Researcher: The starting antibody Fv is: VH: QVQLVQSGAEVKKPGSSVKVSCKASGGTSGHSSTSWVRQAPGQGLEWMGWILPMLGATNYAQKFQGRVIITADESSNTAYMELNSLKSEDTAVYYCAKHYFDLGFGFSSGSGRDRLIWGQGTMVTVSS VL: DIVLTQTPLSLPVSLGDQASISCRSSQSVEELGGEIRFHWYLQKPGQSPKLLIYKVSNRDSGVPDRFSGSGSGTDFTLKISRVEAEDLGVYFCSQITRGVIWTFGAGTKLELK
Its target, a thioesterase from Gammaproteobacteria, is: MRITAADAGEETLTIVMPLKPEFERQAGTGQFHGGPIAALIDTAGCFALIMLQGHGVPTVNFRTDYLRPAVNTSLTAIAKVRRVGRLVGVVDVDVFDDDTRLVAVGRGTFGSQGD

In silico complex, binder last:
């Protein structure tokens, strides 16, 4: 995974995750398994809050909806912070393929307190 | 205990640049962000900007946008602040301040204390 | 942009006095979102600032219990119940906001009468 944009003013963060053999649903298919996509959503959401808070935040929960197969593509996750409360923050994440098609969406809830 | 050691005092001419270093020693295994704060003689504290190397994220105070460059070298635990086009009003003590944090797990991350550590300060004098 | 306004800017005291320093934020800390990262620092002559109170009311390690912080919304207060000689110096309030923007008050000089 590689962070390609972190915009504190817009409260957005972009991560690109290339396809790797260990991410495939089945060897040789070129299709992402759901697990790596969910991990991308969790990571993008968490990092978007770390950008705003300046410290680590744990995942409380997240939800992933898989909308399209992701085949022979990299994935671009765009996280948008919806709210940062005293105890928790909420982040929406959209995941796109190389043709800018929406392949998954998610929402995460994360802790917002430091130490 | 983590200590921040900054580079030594500098005397600069107007129009030149300065690059101050801030090296962490005494070892913590966490992630950190670094802020740079300056204080002109007899004046208050003025935040200049911040870097979080983990994300490749920086943020600069509007007053310094375009003149300040904050960088970090994770391998040497050193952060840098470069201020360009120096003027006499840039004469100040320049501090680094580091926030250390771990990527917390579960609900225990809410212990309520930031670990903020200040460097000793670096005097930069800008004069003809 | 957040502005922190400290009052007074100079606070002459005798040893043993109570001291009270106010800091007002131009925006409510609740409206800024996130963890409330409102802190107080003491800077003694020739030294870097030292953390006294973090997150409004929590004393940093080694800070005597004669120091207390309080406040909410836009109004914050640092109190010293009995001023000692080691307490003399300049006190700064500070606030860290979203995007890790750090704002300082102008300072309050606690000095002997």
How does the design sit?

Modeller: The structures are computed, so every effect on binding is a prediction, not a measurement. Numbering is sequential along each chain.

Heavy-chain M54 and L55 cover a hydrophobic patch formed by target I3, F47, I50 and M51, while heavy-chain F101 rests against target I50, H55 and G56. The light-chain loops mostly supply hydrogen bonds, and light-chain R98 forms a salt bridge with target E11.

Researcher: If heavy-chain F101L and light-chain E35Q were the only differences, would binding remain the same?

Modeller: No, it is predicted to fall sharply. Leucine removes the ring lying against target I50 and H55, and glutamine neutralizes the carboxylate bonded to target H55. Either could matter, but the mutant has no reliable pose to distinguish them.

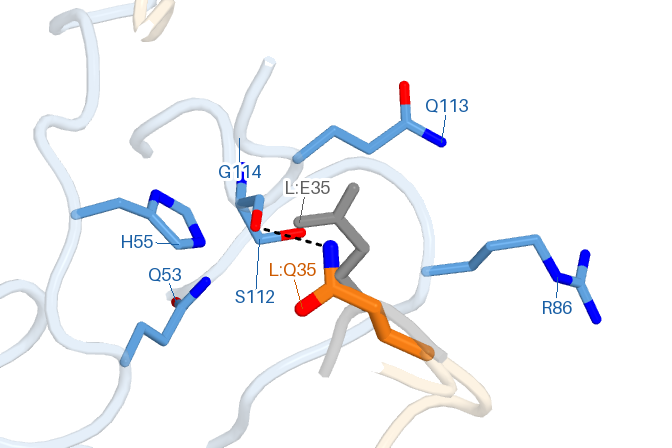
Light-chain E35Q near target H55, Q113 and G114, with the old side chain gray, the new one orange and the target's residues blue. These views use one predicted model apiece and draw its polar contacts as dashes; the text counts only contacts that most of the models share.

Researcher: Is the heavy-chain M54V/G110I/D114H mutant worse at binding?

Modeller: Yes, far worse in the prediction, with no dependable placement. Histidine removes a negative charge near target D115, which should be welcome. However, valine may fall short of target F47, and isoleucine may restrict the loop where glycine allowed freedom.

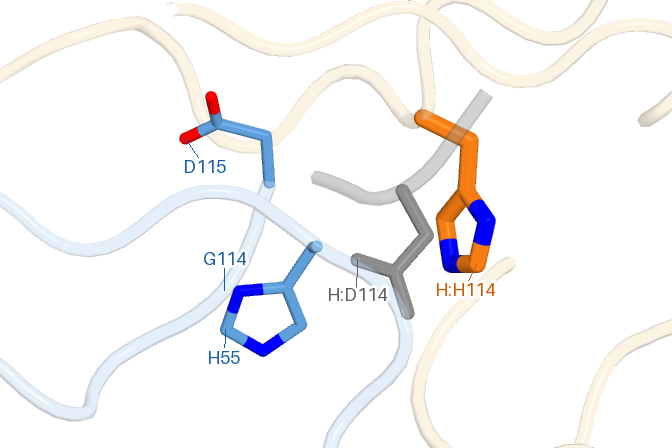
Heavy-chain D114H near target H55, G114 and D115.

Researcher: Predict the effect of light-chain G34R/G99S on complex formation.

Modeller: It is predicted to be strongly disfavoured. These glycines form backbone hydrogen bonds with target V84 and L52, respectively. Side chains might obstruct such close approaches, though the new contacts are uncertain.

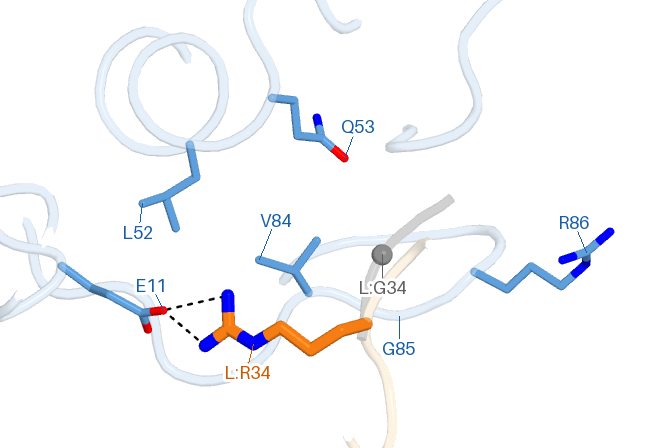
Light-chain G34R near target V84, G85 and R86.

Researcher: Frankly, is heavy-chain F101Y/G112S/R113I bad news for binding?

Modeller: Yes, predicted binding suffers badly, and no clear pose emerges. Tyrosine brings a hydroxyl near hydrophobic target I50, serine replaces a glycine whose backbone bonds to target D115, and isoleucine removes a positive charge near that aspartate. Any of these could contribute.

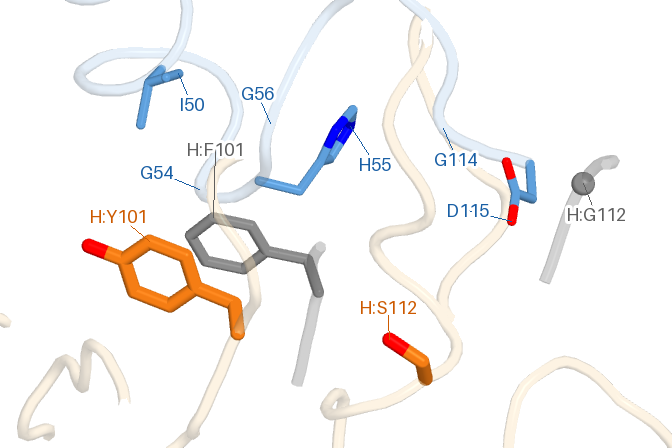
Heavy-chain F101Y/G112S near target I50, H55 and D115.

Researcher: Should heavy-chain S33R/S109T with light-chain K55I be avoided?

Modeller: Yes, computed binding drops steeply. The original residues only graze target G54, P58 and G114, respectively, and the mutant cannot be placed reliably, so the contacts leave this loss unexplained.

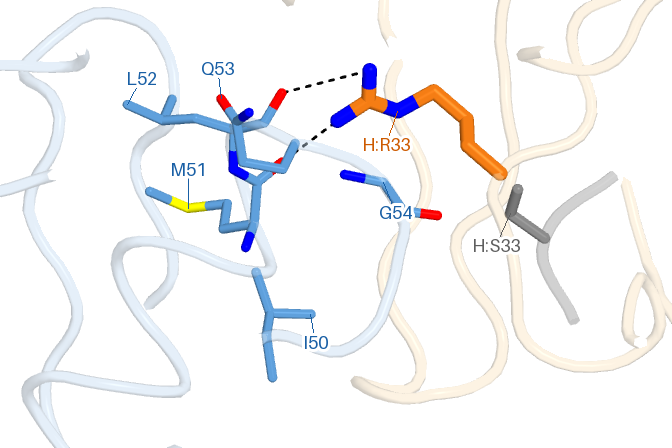
Heavy-chain S33R near target I50, M51 and G54.

Researcher: Which direction does binding move with heavy-chain F105Y and light-chain G33W?

Modeller: Downward, in the prediction. The phenylalanine has no lasting target contact, and the glycine just brushes target V84. Tryptophan's double ring may fit poorly there, but without a trustworthy pose the tyrosine cannot be ruled out.

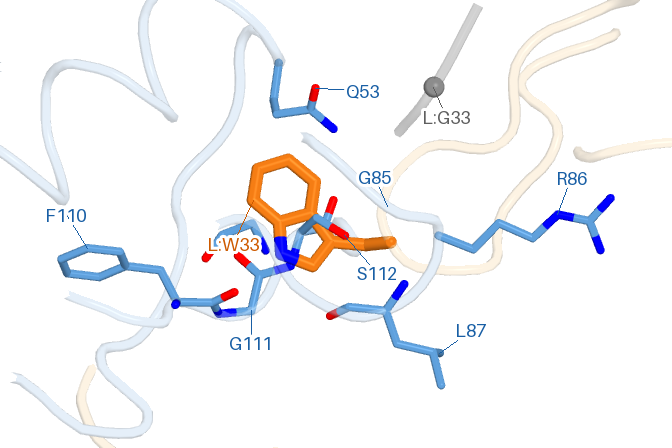
Light-chain G33W, overlaid on the earlier pose, near target Q53, G85 and R86.

Researcher: Would binding stay the same with just heavy-chain G112L and light-chain G99F?

Modeller: No, a large decrease is expected. The glycines bond backbone to backbone with target D115 and L52, respectively. The new arrangement is unresolved, but bulky side chains could hold those backbones apart.

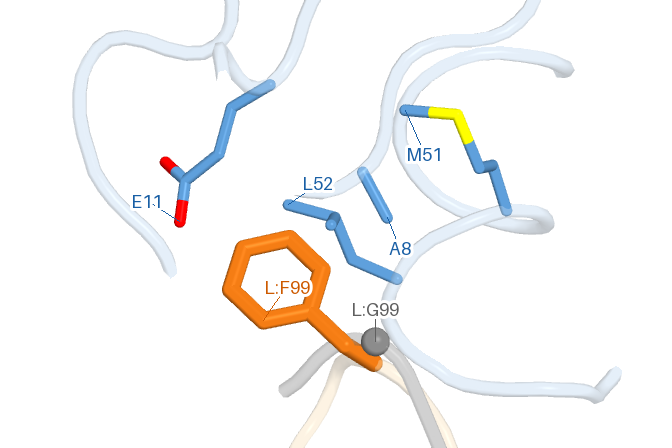
Light-chain G99F, overlaid on the earlier pose, near target E11, M51 and L52.

Researcher: Does the heavy-chain F107K/R115K mutant bind worse?

Modeller: No, it is predicted to bind better and becomes the working design. Neither position holds a steady target contact before or after. Elsewhere, light-chain K55 gains a hydrogen bond to the backbone of target D115, and heavy-chain D114 no longer sits close to that like-charged residue. The benefit may be indirect, through the loop's shape.

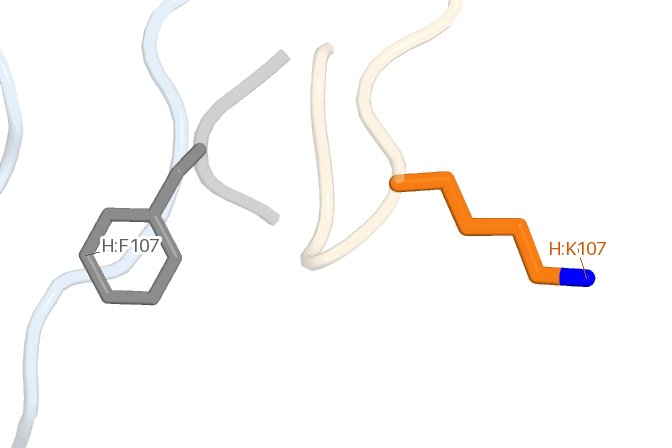
Heavy-chain F107K, with the old binder overlaid on the new pose and no target residue close enough to draw.

Researcher: What is the prediction for adding heavy-chain S33K and light-chain R98A?

Modeller: Complex formation is predicted to be heavily disfavoured, with no settled pose. Alanine cannot reproduce arginine's salt bridge with target E11 and is probably too short to pack against target V84. The lysine, replacing a small residue beside target G54, may also cost something.

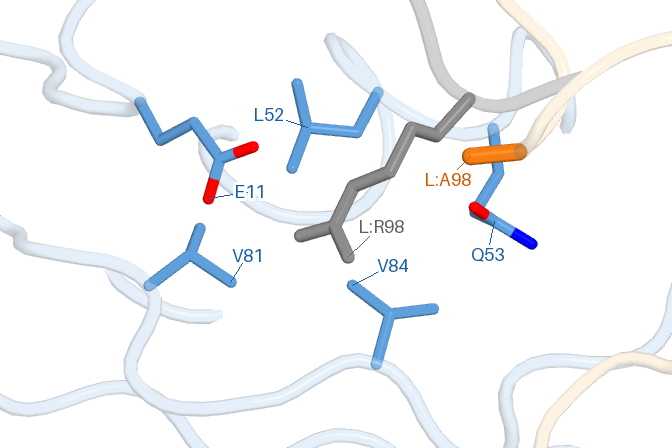
Light-chain R98A, overlaid on the earlier pose, near target E11 and V84.

Researcher: Is heavy-chain K115E with light-chain E35M bad news?

Modeller: Yes, modelled binding suffers greatly. Light-chain E35 hydrogen-bonds to target H55 and the backbone of target G114, a role methionine is ill suited to. The heavy-chain charge reversal could act indirectly, though the mutant's geometry is uncertain.

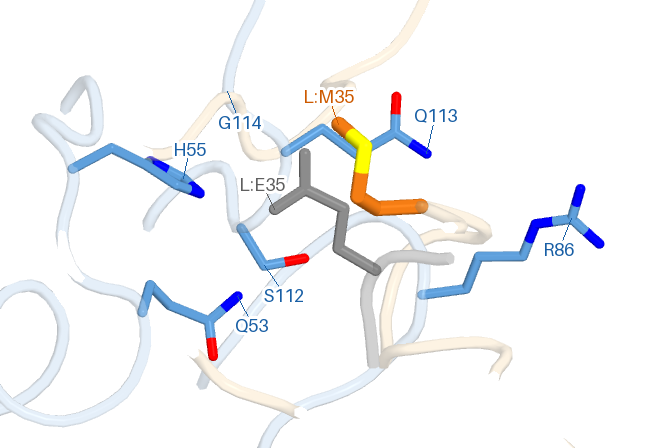
Light-chain E35M, overlaid on the earlier pose, near target H55, Q113 and G114.

Researcher: Should light-chain G33F/I36K/W102Y be avoided?

Modeller: No, it boosts predicted binding, and all three replacements join the working design. Where glycine only skimmed target V84, light-chain F33 nestles among target Q53, V57, V84, V88, G89 and G111, and its backbone bonds to those of target G85 and R86. A nonpolar ring suits this valine-rich pocket.

The pose shifts. Light-chain L32 and V100 now meet target V84 and Q53, respectively, and light-chain G34 moves its backbone bond from target V84 to R86. Light-chain E35 loses target Q113 and G114, the new lysine gives up isoleucine's packing against target R86, and light-chain position 102 still has no steady contact. The phenylalanine looks the likeliest contributor, but no mutant isolates it.

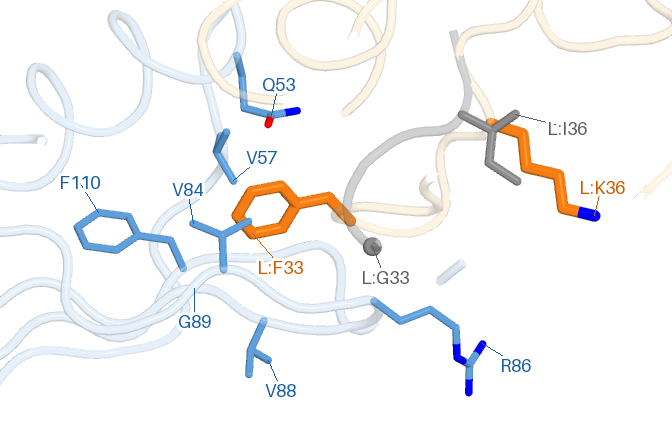
Light-chain G33F/I36K near target V57, V84, R86 and V88, with the old binder overlaid on the new pose.

Researcher: Which way does binding move from there with heavy-chain G110N and light-chain E31D?

Modeller: Sharply downward, as computed, and the placement becomes doubtful. The glutamate lies against target R86, which the shorter aspartate may reach less well. Asparagine might crowd target H55 and G56, which the glycine lightly touches.

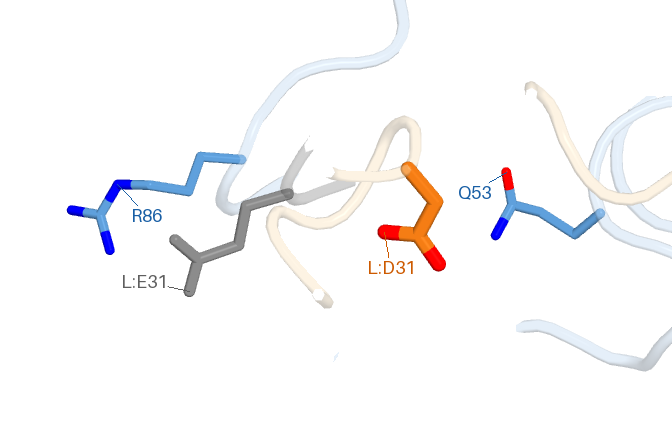
Light-chain E31D, overlaid on the earlier pose, near target Q53 and R86.

Researcher: If heavy-chain F101V/G110S and light-chain R37T were the only changes, would binding hold steady?

Modeller: No, it is predicted to decrease greatly. No convincing pose remains, but valine probably covers less of target I50 and H55, and threonine may not reach the backbone of target Q53 as arginine does. Serine could also limit the loop's flexibility.

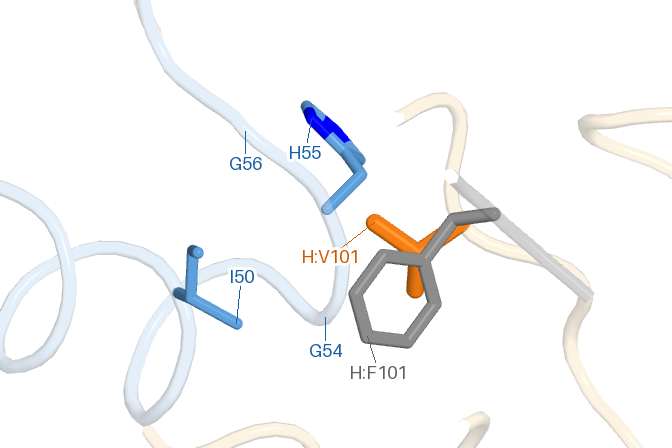
Heavy-chain F101V, overlaid on the earlier pose, near target I50 and H55.

Researcher: Is heavy-chain K107G with light-chain K36I worse than the working design?

Modeller: Yes, predicted binding is much worse. The heavy-chain lysine only grazes target D115, the light-chain one has no stable partner, and the mutant's pose is uncertain. Both replacements remove positive charge, but the contacts do not explain the result.

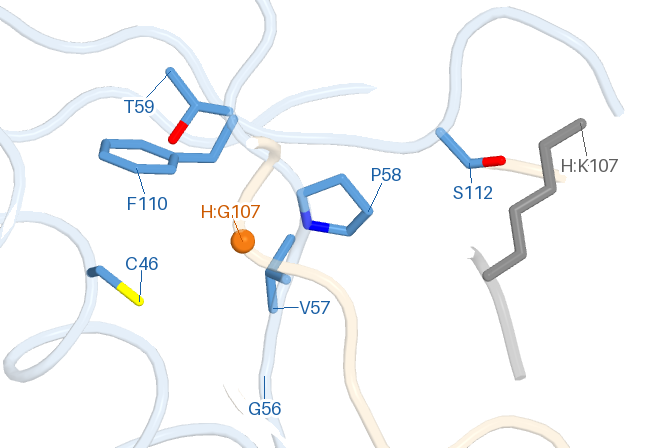
Heavy-chain K107G, overlaid on the earlier pose, near target V57, P58 and T59.

Researcher: Predict how heavy-chain L55Y/D114V with light-chain R98K affects complex formation.

Modeller: It is predicted to be strongly disfavoured. In a shifted pose, tyrosine keeps target I3 and F47 and bonds to the latter's backbone, but loses leucine's contacts with target L13, I50 and M51. Valine meets target G9, whereas aspartate brushed target H55. Lysine, though still positive, loses the salt bridge with target E11.

Heavy-chain F101 also leaves target I50, and light-chain F33 loses its backbone bonds. The new contacts apparently cannot repay these losses.

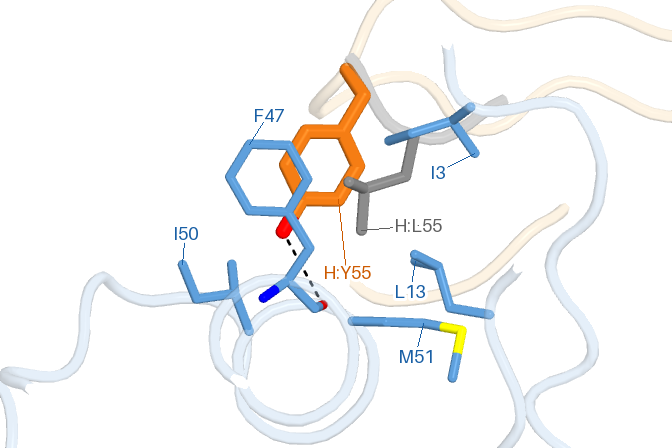
Heavy-chain L55Y near target I3, L13, F47, I50 and M51.

Researcher: Plainly, is heavy-chain L52F with light-chain G99D bad news?

Modeller: Yes, expected binding suffers severely, with no secure pose. The leucine lightly touches target I50 and M51, where a ring may not fit. Aspartate could disturb the glycine's backbone bond to target L52 or repel nearby target E11.

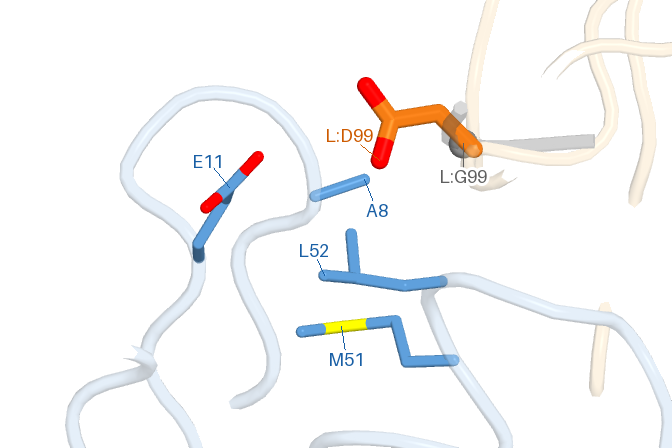
Light-chain G99D, overlaid on the earlier pose, near target E11 and L52.

Researcher: Should heavy-chain L52K/G110N with light-chain R98N be avoided?

Modeller: Yes, predicted binding drops a long way. The light-chain replacement removes the charge paired with target E11, lysine brings charge toward hydrophobic target I50 and M51, and the glycine beside target H55 is lost. With the pose unresolved, these remain possible causes.

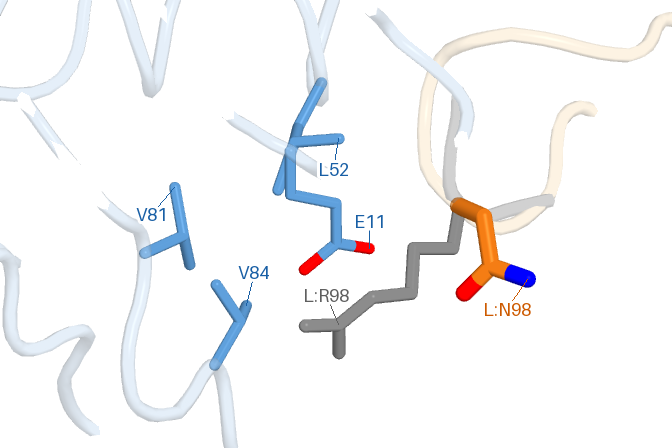
Light-chain R98N, overlaid on the earlier pose, near target E11 and V84.

Researcher: Which design comes out best overall?

Modeller: The one carrying heavy-chain F107K/R115K and light-chain G33F/I36K/W102Y, which has a confidently modelled interface and is predicted to bind far better than the start: VH: QVQLVQSGAEVKKPGSSVKVSCKASGGTSGHSSTSWVRQAPGQGLEWMGWILPMLGATNYAQKFQGRVIITADESSNTAYMELNSLKSEDTAVYYCAKHYFDLGFGKSSGSGRDKLIWGQGTMVTVSS VL: DIVLTQTPLSLPVSLGDQASISCRSSQSVEELFGEKRFHWYLQKPGQSPKLLIYKVSNRDSGVPDRFSGSGSGTDFTLKISRVEAEDLGVYFCSQITRGVIYTFGAGTKLELK

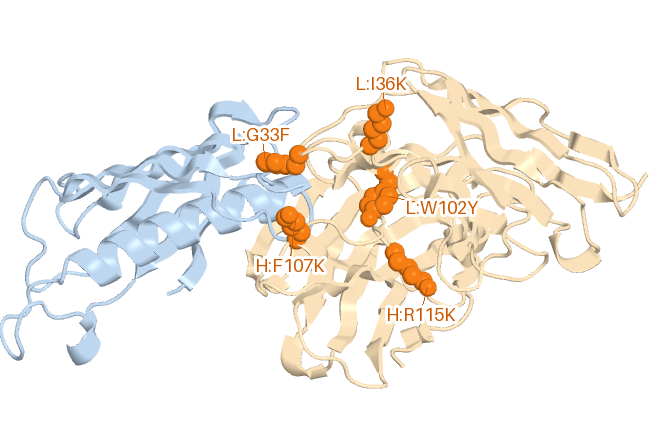
The whole final complex, with the target pale blue, the binder pale orange and side chains that differ from the start as orange spheres.

Researcher: What does this target want from a binder?

Modeller: The predictions favour nonpolar side chains in two regions: heavy-chain M54, L55 and F101 around target F47, I50 and M51, and light-chain F33 among target V57, V84 and V88. Around them, they favour light-chain R98 for the salt bridge with target E11, light-chain E35 and R37 for hydrogen bonds to target H55 and Q53, and light-chain E31 against target R86. Glycine appears to suit light-chain positions 34 and 99, where the backbones meet.

They argue against enlarging those glycines or heavy-chain G110, shortening the charged side chains, exchanging light-chain R98 even for lysine, or putting tyrosine at heavy-chain 55 or 101. Every mutant combines replacements, so each preference for a single position remains an inference.